# Designing a minibinder for an SMI1/KNR4 family protein

The target is an SMI1/KNR4 family protein from Bacteroidota: MKIQTIEKGIRESYKIVEEQFGIELPKDYRNFLDLYNGAVIDNGYFYVEDLDEYITMHSFYGVNTDVRSHNIIFKNEEFIDDIPEKSILIGRDQGGGWLLLINDGENDGIWYYDHSYFFEQSSDEENTYFICETFTEFLEMLENTKLPEG

The starting binder is: MKSIESAIKYIKRFPNALLGDIVIDIAEDFVGYTKEEALELLNKYKDSFKDFVNEVAYLIEKKNQ

Predicted complex (target, then binder):
Amino acid sequence: MKIQTIEKGIRESYKIVEEQFGIELPKDYRNFLDLYNGAVIDNGYFYVEDLDEYITMHSFYGVNTDVRSHNIIFKNEEFIDDIPEKSILIGRDQGGGWLLLINDGENDGIWYYDHSYFFEQSSDEENTYFICETFTEFLEMLENTKLPEG
Amino acid sequence: MKSIESAIKYIKRFPNALLGDIVIDIAEDFVGYTKEEALELLNKYKDSFKDFVNEVAYLIEKKNQ
């Protein structure tokens, strides 16, 4: 897996996100956001057990990116009415699925959001699928997951 | 302008990460196209995404001359 920083890291940029949306981000994600400030992922894959799908990661959003497609504030404001309360959009896959981070004390983790109902199982009531418990675990999954052959 | 130069720099830095919706956003923000105009341009170059990207980059540079 290769990670390419989109914008120069800005110390404590995670606070901008926390203040804008009234949330508390977990420490491992705070550190990543401040260090990479948006990242394009090359050859990173993750598995969603409840979908039985291997998914190709595209990118993580950053703060104040010049290209708005990667701007975490813009993306979350655009879709604030579509995503679960106290969640934050942190990235996307290659197809248009979203990565959500939840840190509400009840459903903590990294979740896959199929907002377009691309997968047959998805509905208005069930379109968000648990991936793993922490952002660090998600990065490890991206590095270690291999696409199945044939 | 800084943002215009940033769009060209982004296209050059991440050629393999360019997706249709990302380039549409760039056309809207840096060329000044409507969503519909940007989609029409994408359809005009439906046989070559590379040609679509190159046209958007050209239009950005032309607008600033």
């Amino acid at each position: 897996m290769k990670i390419q920083t989109i914008e120069k890291g800005i110390r404590e940029s995670y606070k901008i996100v926390e203040e804008q949306f009234g949330i508390e981000l977990p420490k491992d994600y705070r550190n990543f956001l401040d260090l990479y400030n948006g990242a394009v992922i090359d050859n990173g894959y993750f598995y969603v057990e409840d979908l039985d799908e291997y998914i190709t990661m595209h990118s993580f959003y950053g703060v104040n990116t010049d290209v708005r497609s990667h701007n975490i504030i813009f993306k979350n404001e655009e879709f604030i009415d579509d995503i679960p309360e106290k969640s934050i959009l942190i990235g996307r896959d290659q197809g248009g699925g979203w990565l959500l981070l939840i840190n509400d004390g009840e459903n903590d983790g990294i979740w896959y959001y199929d907002h377009s109902y691309f997968f047959e199982q998805s509905s208005d009531e069930e379109n968000t699928y648990f991936i793993c418990e922490t952002f660090t675990e998600f990065l490890e999954m991206l590095e270690n997951t291999k696409l199945p052959e044939g | 302008m800084k943002s215009i130069e940033s769009a060209i720099k982004y296209i050059k830095r991440f050629p393999n990460a360019l997706l249709g919706d990302i380039v549409i956003d760039i056309a809207e923000d840096f060329v000044g196209y409507t969503k519909e105009e940007a989609l029409e341009l994408l359809n005009k170059y439906k046989d070559s995404f590379k040609d679509f990207v190159n046209e958007v980059a050209y239009l950005i540079e032309k607008k600033n001359q």

All structures and outcomes here are computed predictions, unverified by measurement.

## The first two helices and their connecting loop

Q: Binder D25 and E28 form salt bridges with target R68, and D25 hydrogen-bonds to target S69. Would D25A+E28D be predicted to bind more weakly than the starting design, or more strongly?

A: Much more weakly, most likely. The mutant has no reliable modelled placement. Removing one carboxylate and shortening another may leave R68 poorly paired.

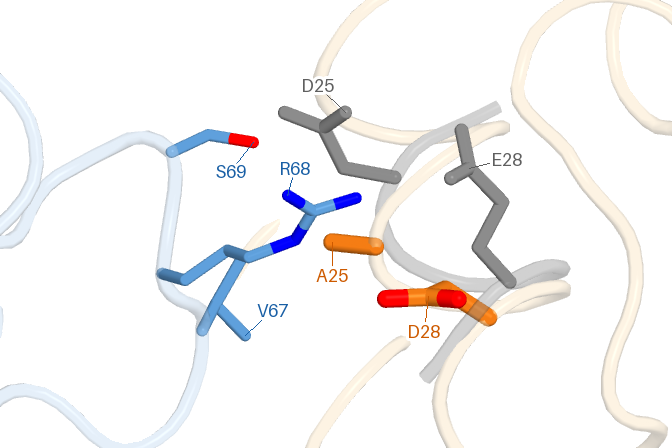
D25A+E28D overlaid on the earlier pose, with old side chains gray, new ones orange and target V67, R68 and S69 blue. Dashes in these pictures mark polar contacts in a single prediction; the text counts only contacts that most of the models share.

Q: Binder R13 hydrogen-bonds to the backbone of target T5 and I6, while binder D29 pairs with target R68. Does R13H+D29E leave predicted binding unchanged?

A: No, predicted binding falls sharply, and the pose is uncertain. Histidine may not reach the backbone, or the longer glutamate may fit R68 poorly.

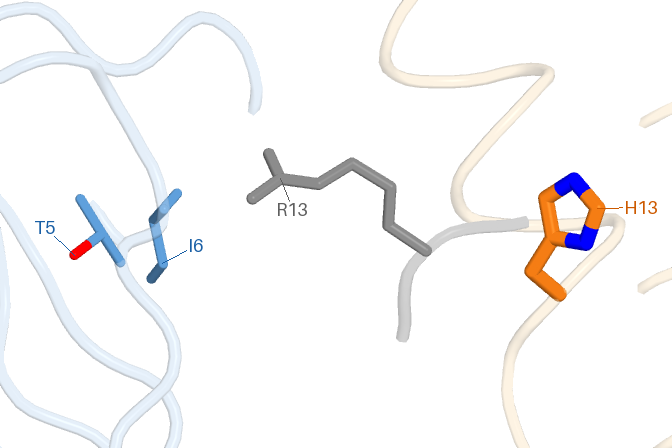
R13H overlaid on the earlier pose, near target T5 and I6.

Q: Binder A17 touches target V40 and hydrogen-bonds through its backbone to target H58; binder E28 pairs with target R68. Is A17M+E28F likely to gain or lose affinity?

A: Likely to lose a great deal. No dependable complex emerges, though phenylalanine cannot supply E28's salt bridge, which may contribute.

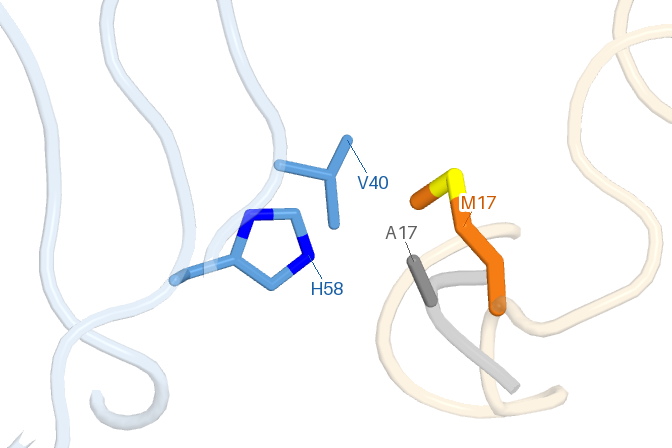
A17M beside target V40 and H58.

Q: Binder S6 hydrogen-bonds to target D66; binder Y10 rests against target V67 and hydrogen-bonds to target H70. Would S6E+Y10F weaken or strengthen modelled binding?

A: Weaken it greatly, by prediction, leaving the pose unresolved. Glutamate may repel D66, and phenylalanine lacks tyrosine's hydrogen-bonding hydroxyl.

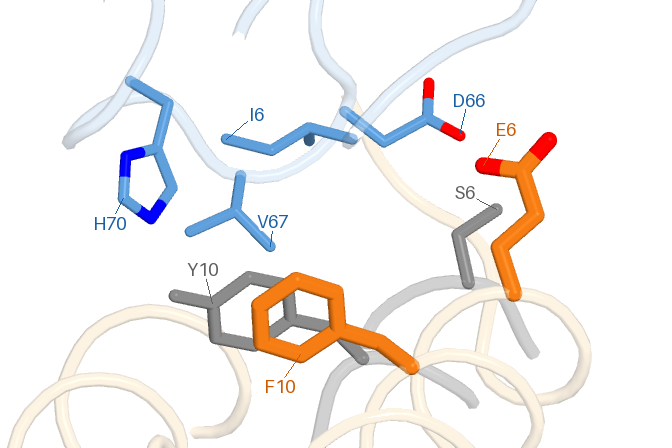
S6E+Y10F overlaid on the earlier pose, near target D66, V67 and H70.

Q: Binder L19 lies against target H58, and binder D21 pairs with target R92. Does L19G+D21E leave computed binding unchanged?

A: No, modelled binding drops steeply, with no clear docking position. Glycine may loosen the loop, and glutamate may misplace the charge.

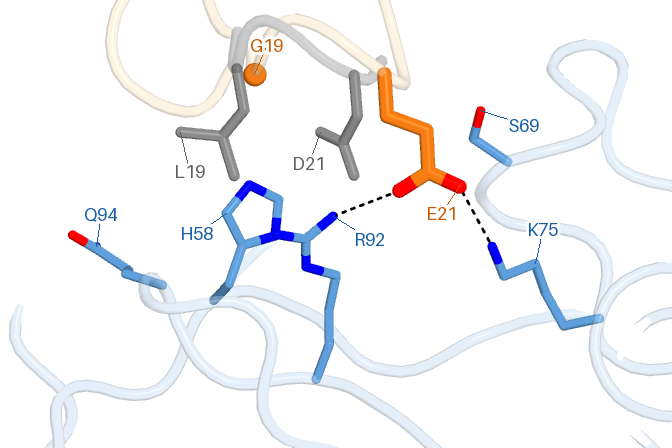
L19G+D21E near target H58, S69 and R92.

Q: Binder S6 bonds to target D66, and binder I26 sits against target V67. Is S6H+I26T likely to gain or lose affinity?

A: Likely to lose heavily. The new contacts are uncertain, but histidine may crowd D66, and threonine offers V67 less hydrophobic surface.

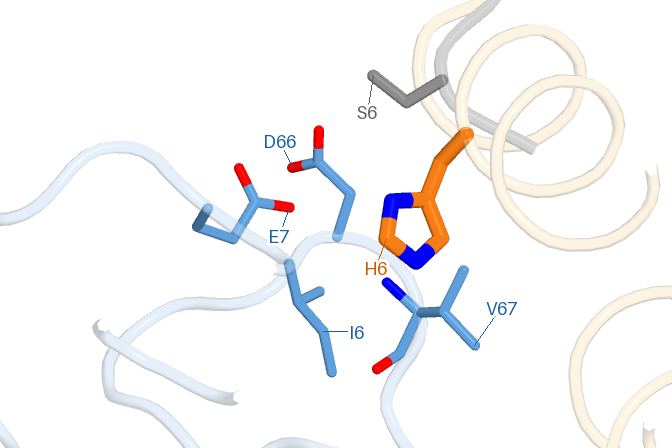
S6H overlaid on the earlier pose, near target E7 and D66.

## The loop and its surroundings

Q: In the binder's loop, A17 touches target V40 and L19 touches target H58. Would A17Y+L19D be expected to bind more weakly or more strongly?

A: More strongly, most likely, and this mutant becomes the working design. Y17 keeps the backbone bond to H58, lies against V40 and H58, and hydrogen-bonds to target D42 and the target's I41 backbone. D19 takes over the salt bridge to target R92 from binder D21, and binder Y10 gains contact with target I6. Tyrosine's ring and polar tip seem suited to this mixed surface, but either replacement could drive the gain.

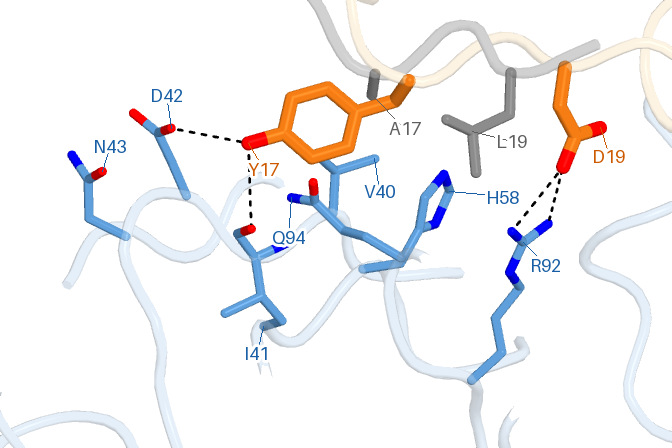
A17Y+L19D with target V40, I41, D42, H58 and R92.

Q: Binder Y17 bonds to target I41 and D42, while binder Y58, in helix 4, makes no lasting target contact. Does Y17R+Y58D leave modelled binding unchanged?

A: No, predicted binding goes down. R17 keeps similar contacts and forms a salt bridge with D42, so the contacts do not explain the loss. Y58D might destabilize the binder itself.

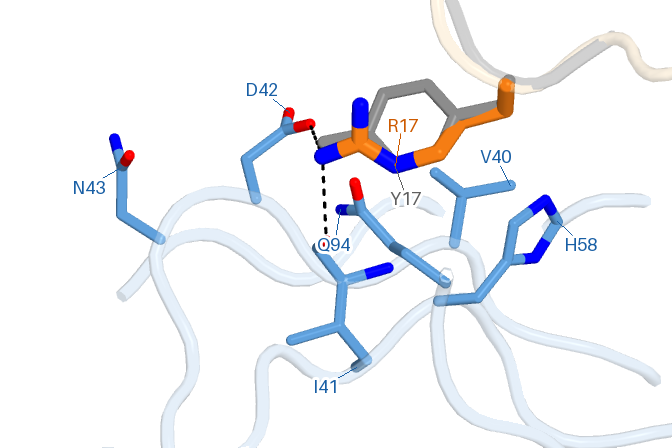
Y17R with target V40, I41, D42 and H58.

Q: Binder F14 nestles against target Q4, I6 and V40, and binder I22 touches target S69. Is F14A+I22L likely to gain or lose affinity?

A: Likely to lose a lot. The mutant finds no convincing pose, perhaps because alanine cannot cover the largely hydrophobic patch beneath the ring.

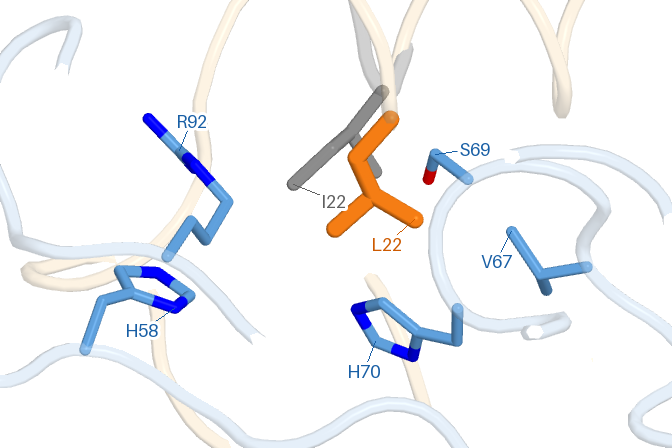
I22L near target V67, S69 and H70.

Q: Binder R13 bonds to the target backbone at T5 and I6; binder P15 has no consistent target partner. Would R13V+P15L weaken or strengthen computed binding?

A: A large weakening is predicted, with the placement in doubt. Valine's side chain cannot donate hydrogen bonds, and losing proline may make the loop floppier.

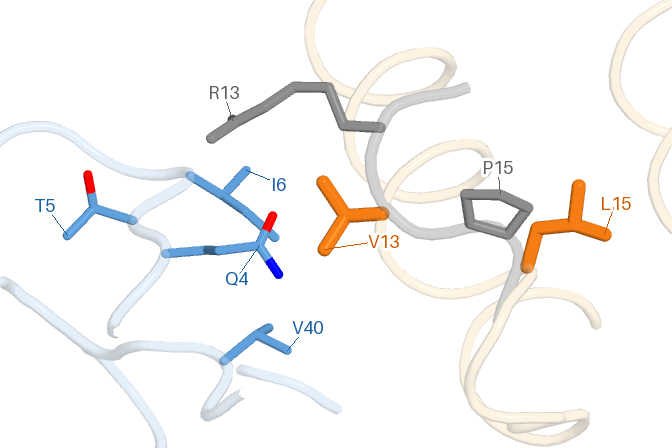
R13V+P15L near target Q4, T5, I6 and V40.

## Helix 1 and the loop

Q: Binder S3 only grazes target D66, and binder A7 has no persistent target contact. Does S3N+A7V leave expected binding unchanged?

A: No, predicted binding goes up, and both replacements join the working design. N3 settles against D66, while V7 brushes target V67. The slightly larger side chains may fill out this edge of the interface, though their separate shares are unknown.

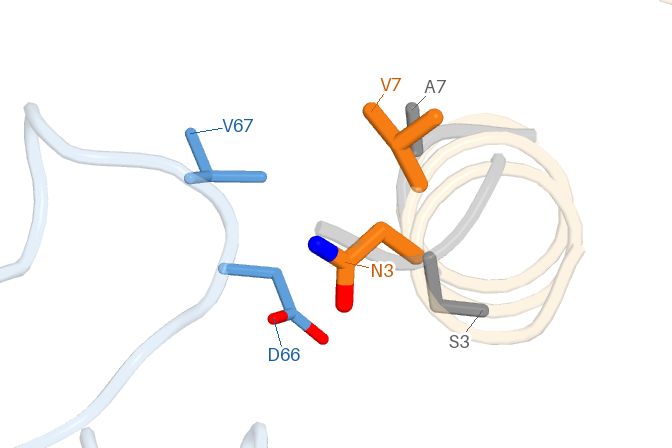
S3N+A7V beside target D66 and V67.

Q: Binder S6 now hydrogen-bonds to target E7 and D66, and binder Y17 to target D42. Is S6K+Y17E likely to gain or lose affinity?

A: Likely to lose much of it, and no trustworthy pose remains. Glutamate may repel D42, while lysine, despite its complementary charge, may be too long for serine's place.

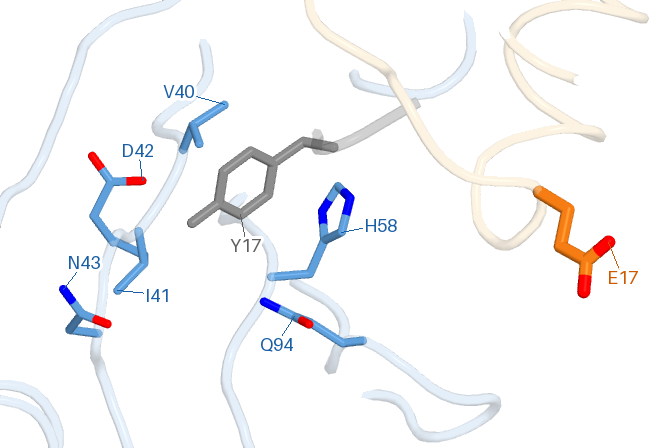
Y17E overlaid on the earlier pose, near target V40, D42 and H58.

Q: Binder R13 reaches the backbone of target T5 and I6; binder N54, in helix 4, has no regular target contact. Would R13K+N54L be predicted to bind more weakly or more strongly?

A: Far more weakly, most likely. K13 bonds only to T5, L54 stays unengaged, and binder Y17 loses its bond to target I41. Positive charge alone seems insufficient here: arginine's branched tip can bridge neighboring backbone groups more readily than lysine's amine.

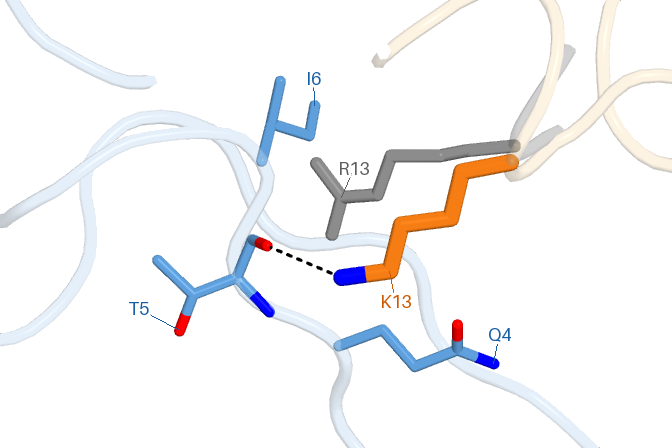
R13K beside target Q4, T5 and I6.

Q: Binder F14 covers target Q4, I6 and V40, while binder Y17 bonds to target I41 and D42. Does F14M+Y17W leave predicted binding unchanged?

A: No, computed binding plunges, and the arrangement is unclear. Methionine lacks a flat ring and the bulkier tryptophan lacks a hydroxyl, so either could spoil the fit.

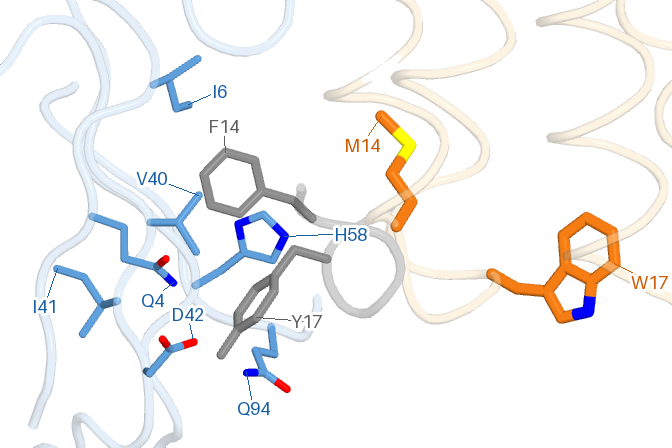
F14M+Y17W overlaid on the earlier pose, near target I6, V40, D42 and H58.

Q: Binder V7 skims target V67, and binder Y17 spans target V40, I41, D42 and H58. Is V7A+Y17N likely to gain or lose affinity?

A: Likely to lose affinity. A7 still skims V67, and binder F30 gains contact there. N17 retains V40 and the backbone bond to H58 but misses I41 and D42, suggesting that reach matters.

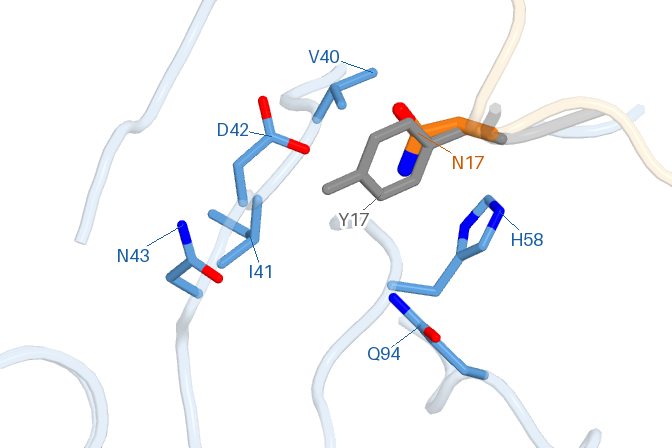
Y17N with target V40, I41, D42 and H58.

Q: Binder V7 lightly meets target V67, and binder F14 rests on target Q4, I6 and V40. Would V7A+F14Q weaken or strengthen modelled binding?

A: Weaken it severely, by prediction, with no settled pose. Earlier designs dock with A7, so polar glutamine on the hydrophobic patch is the likelier cause.

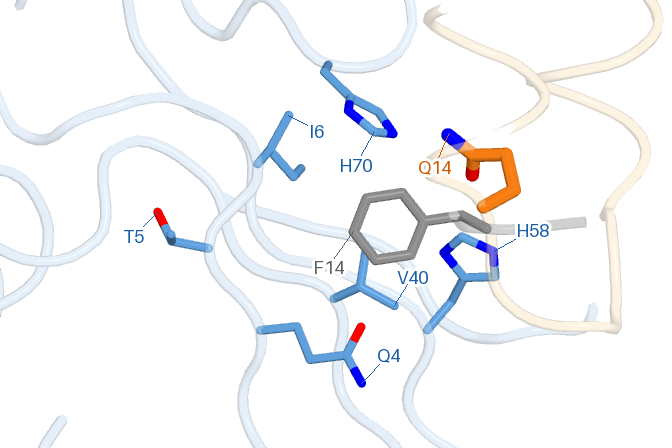
F14Q near target Q4, I6 and V40.

Q: Binder N3 touches target D66, and binder Y10 sits among target I6, V67 and H70. Does N3Q+Y10R leave computed binding unchanged?

A: No, expected binding falls a long way, and the contacts cannot be assigned. A charged, flexible arginine probably suits this partly hydrophobic site less than a ring does.

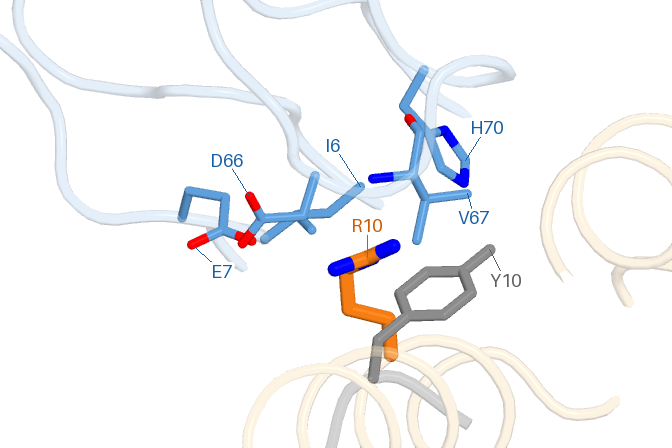
Y10R overlaid on the earlier pose, near target I6, V67 and H70.

## Charged side chains on the helices

Q: Binder R13 bonds to the backbone of target T5 and I6, while binder D21 now just grazes target S69. Is R13I+D21Y likely to gain or lose affinity?

A: Likely to lose a great deal. I13 makes no lasting contact, Y21 merely grazes S69, and binder Y17 loses its bond to target I41. The missing backbone hydrogen bonds are a plausible cause.

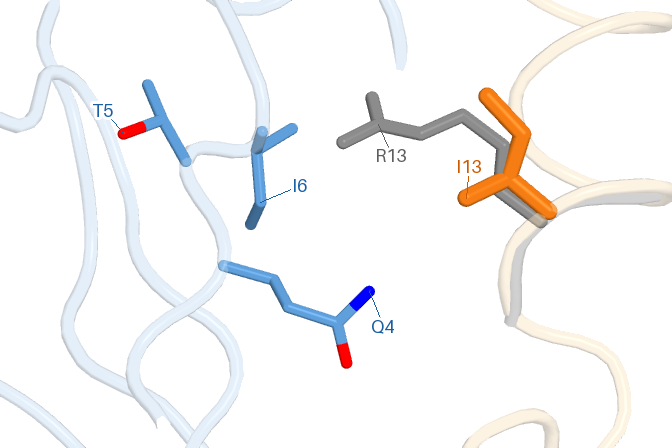
R13I beside target Q4, T5 and I6.

Q: Binder E28 and D29 both form salt bridges with target R68. Would E28M+D29Q be expected to bind more weakly or more strongly?

A: More weakly, most likely. M28 hardly reaches R68, while Q29 lies against it and hydrogen-bonds to the target backbone at D66 and R68. Binder Y17 again loses its bond to target I41. The neutral contacts apparently do not make up for the charge pairing.

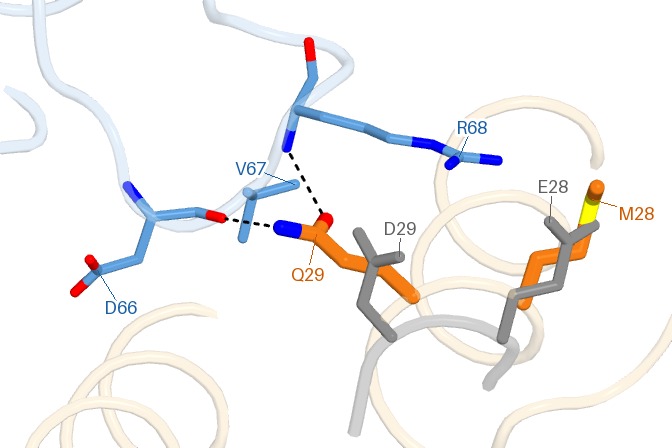
E28M+D29Q beside target D66, V67 and R68.

## The whole interface

The best design carries S3N+A7V+A17Y+L19D and is predicted to bind far better than the start, with a confidently modelled interface: MKNIESVIKYIKRFPNYLDGDIVIDIAEDFVGYTKEEALELLNKYKDSFKDFVNEVAYLIEKKNQ

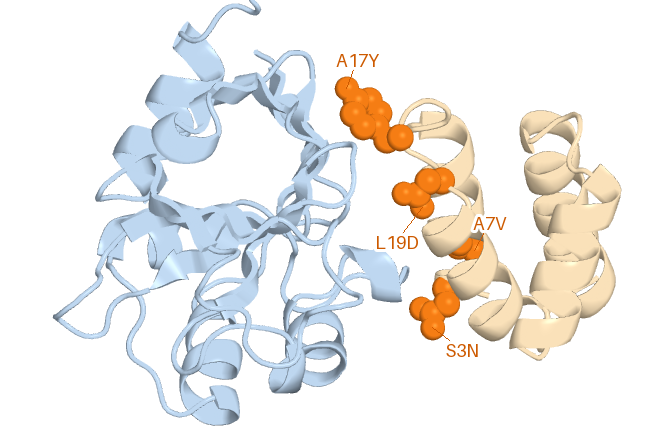
The final complex, with the target pale blue, the binder pale orange and side chains that differ from the start as orange spheres.

Because replacements come in pairs, preferences at single positions are inferences. In binder helix 1, the predictions favor N3 together with V7, a small polar S6 beside target E7 and D66, an aromatic Y10 against target I6, V67 and H70, and arginine at 13 to reach the target backbone.

In the loop, they favor F14 over target I6 and V40, tyrosine at 17 to span target V40, I41, D42 and H58, and an acid at 19 facing target R92. In helix 2, they favor acidic D25, E28 and D29 around target R68, with hydrophobic I22, I26 and F30 against target S69, V67 and D66, respectively.

They argue against replacing binder R13, removing the rings at binder positions 10, 14 and 17, enlarging binder S6, or neutralizing the acids that face target R68.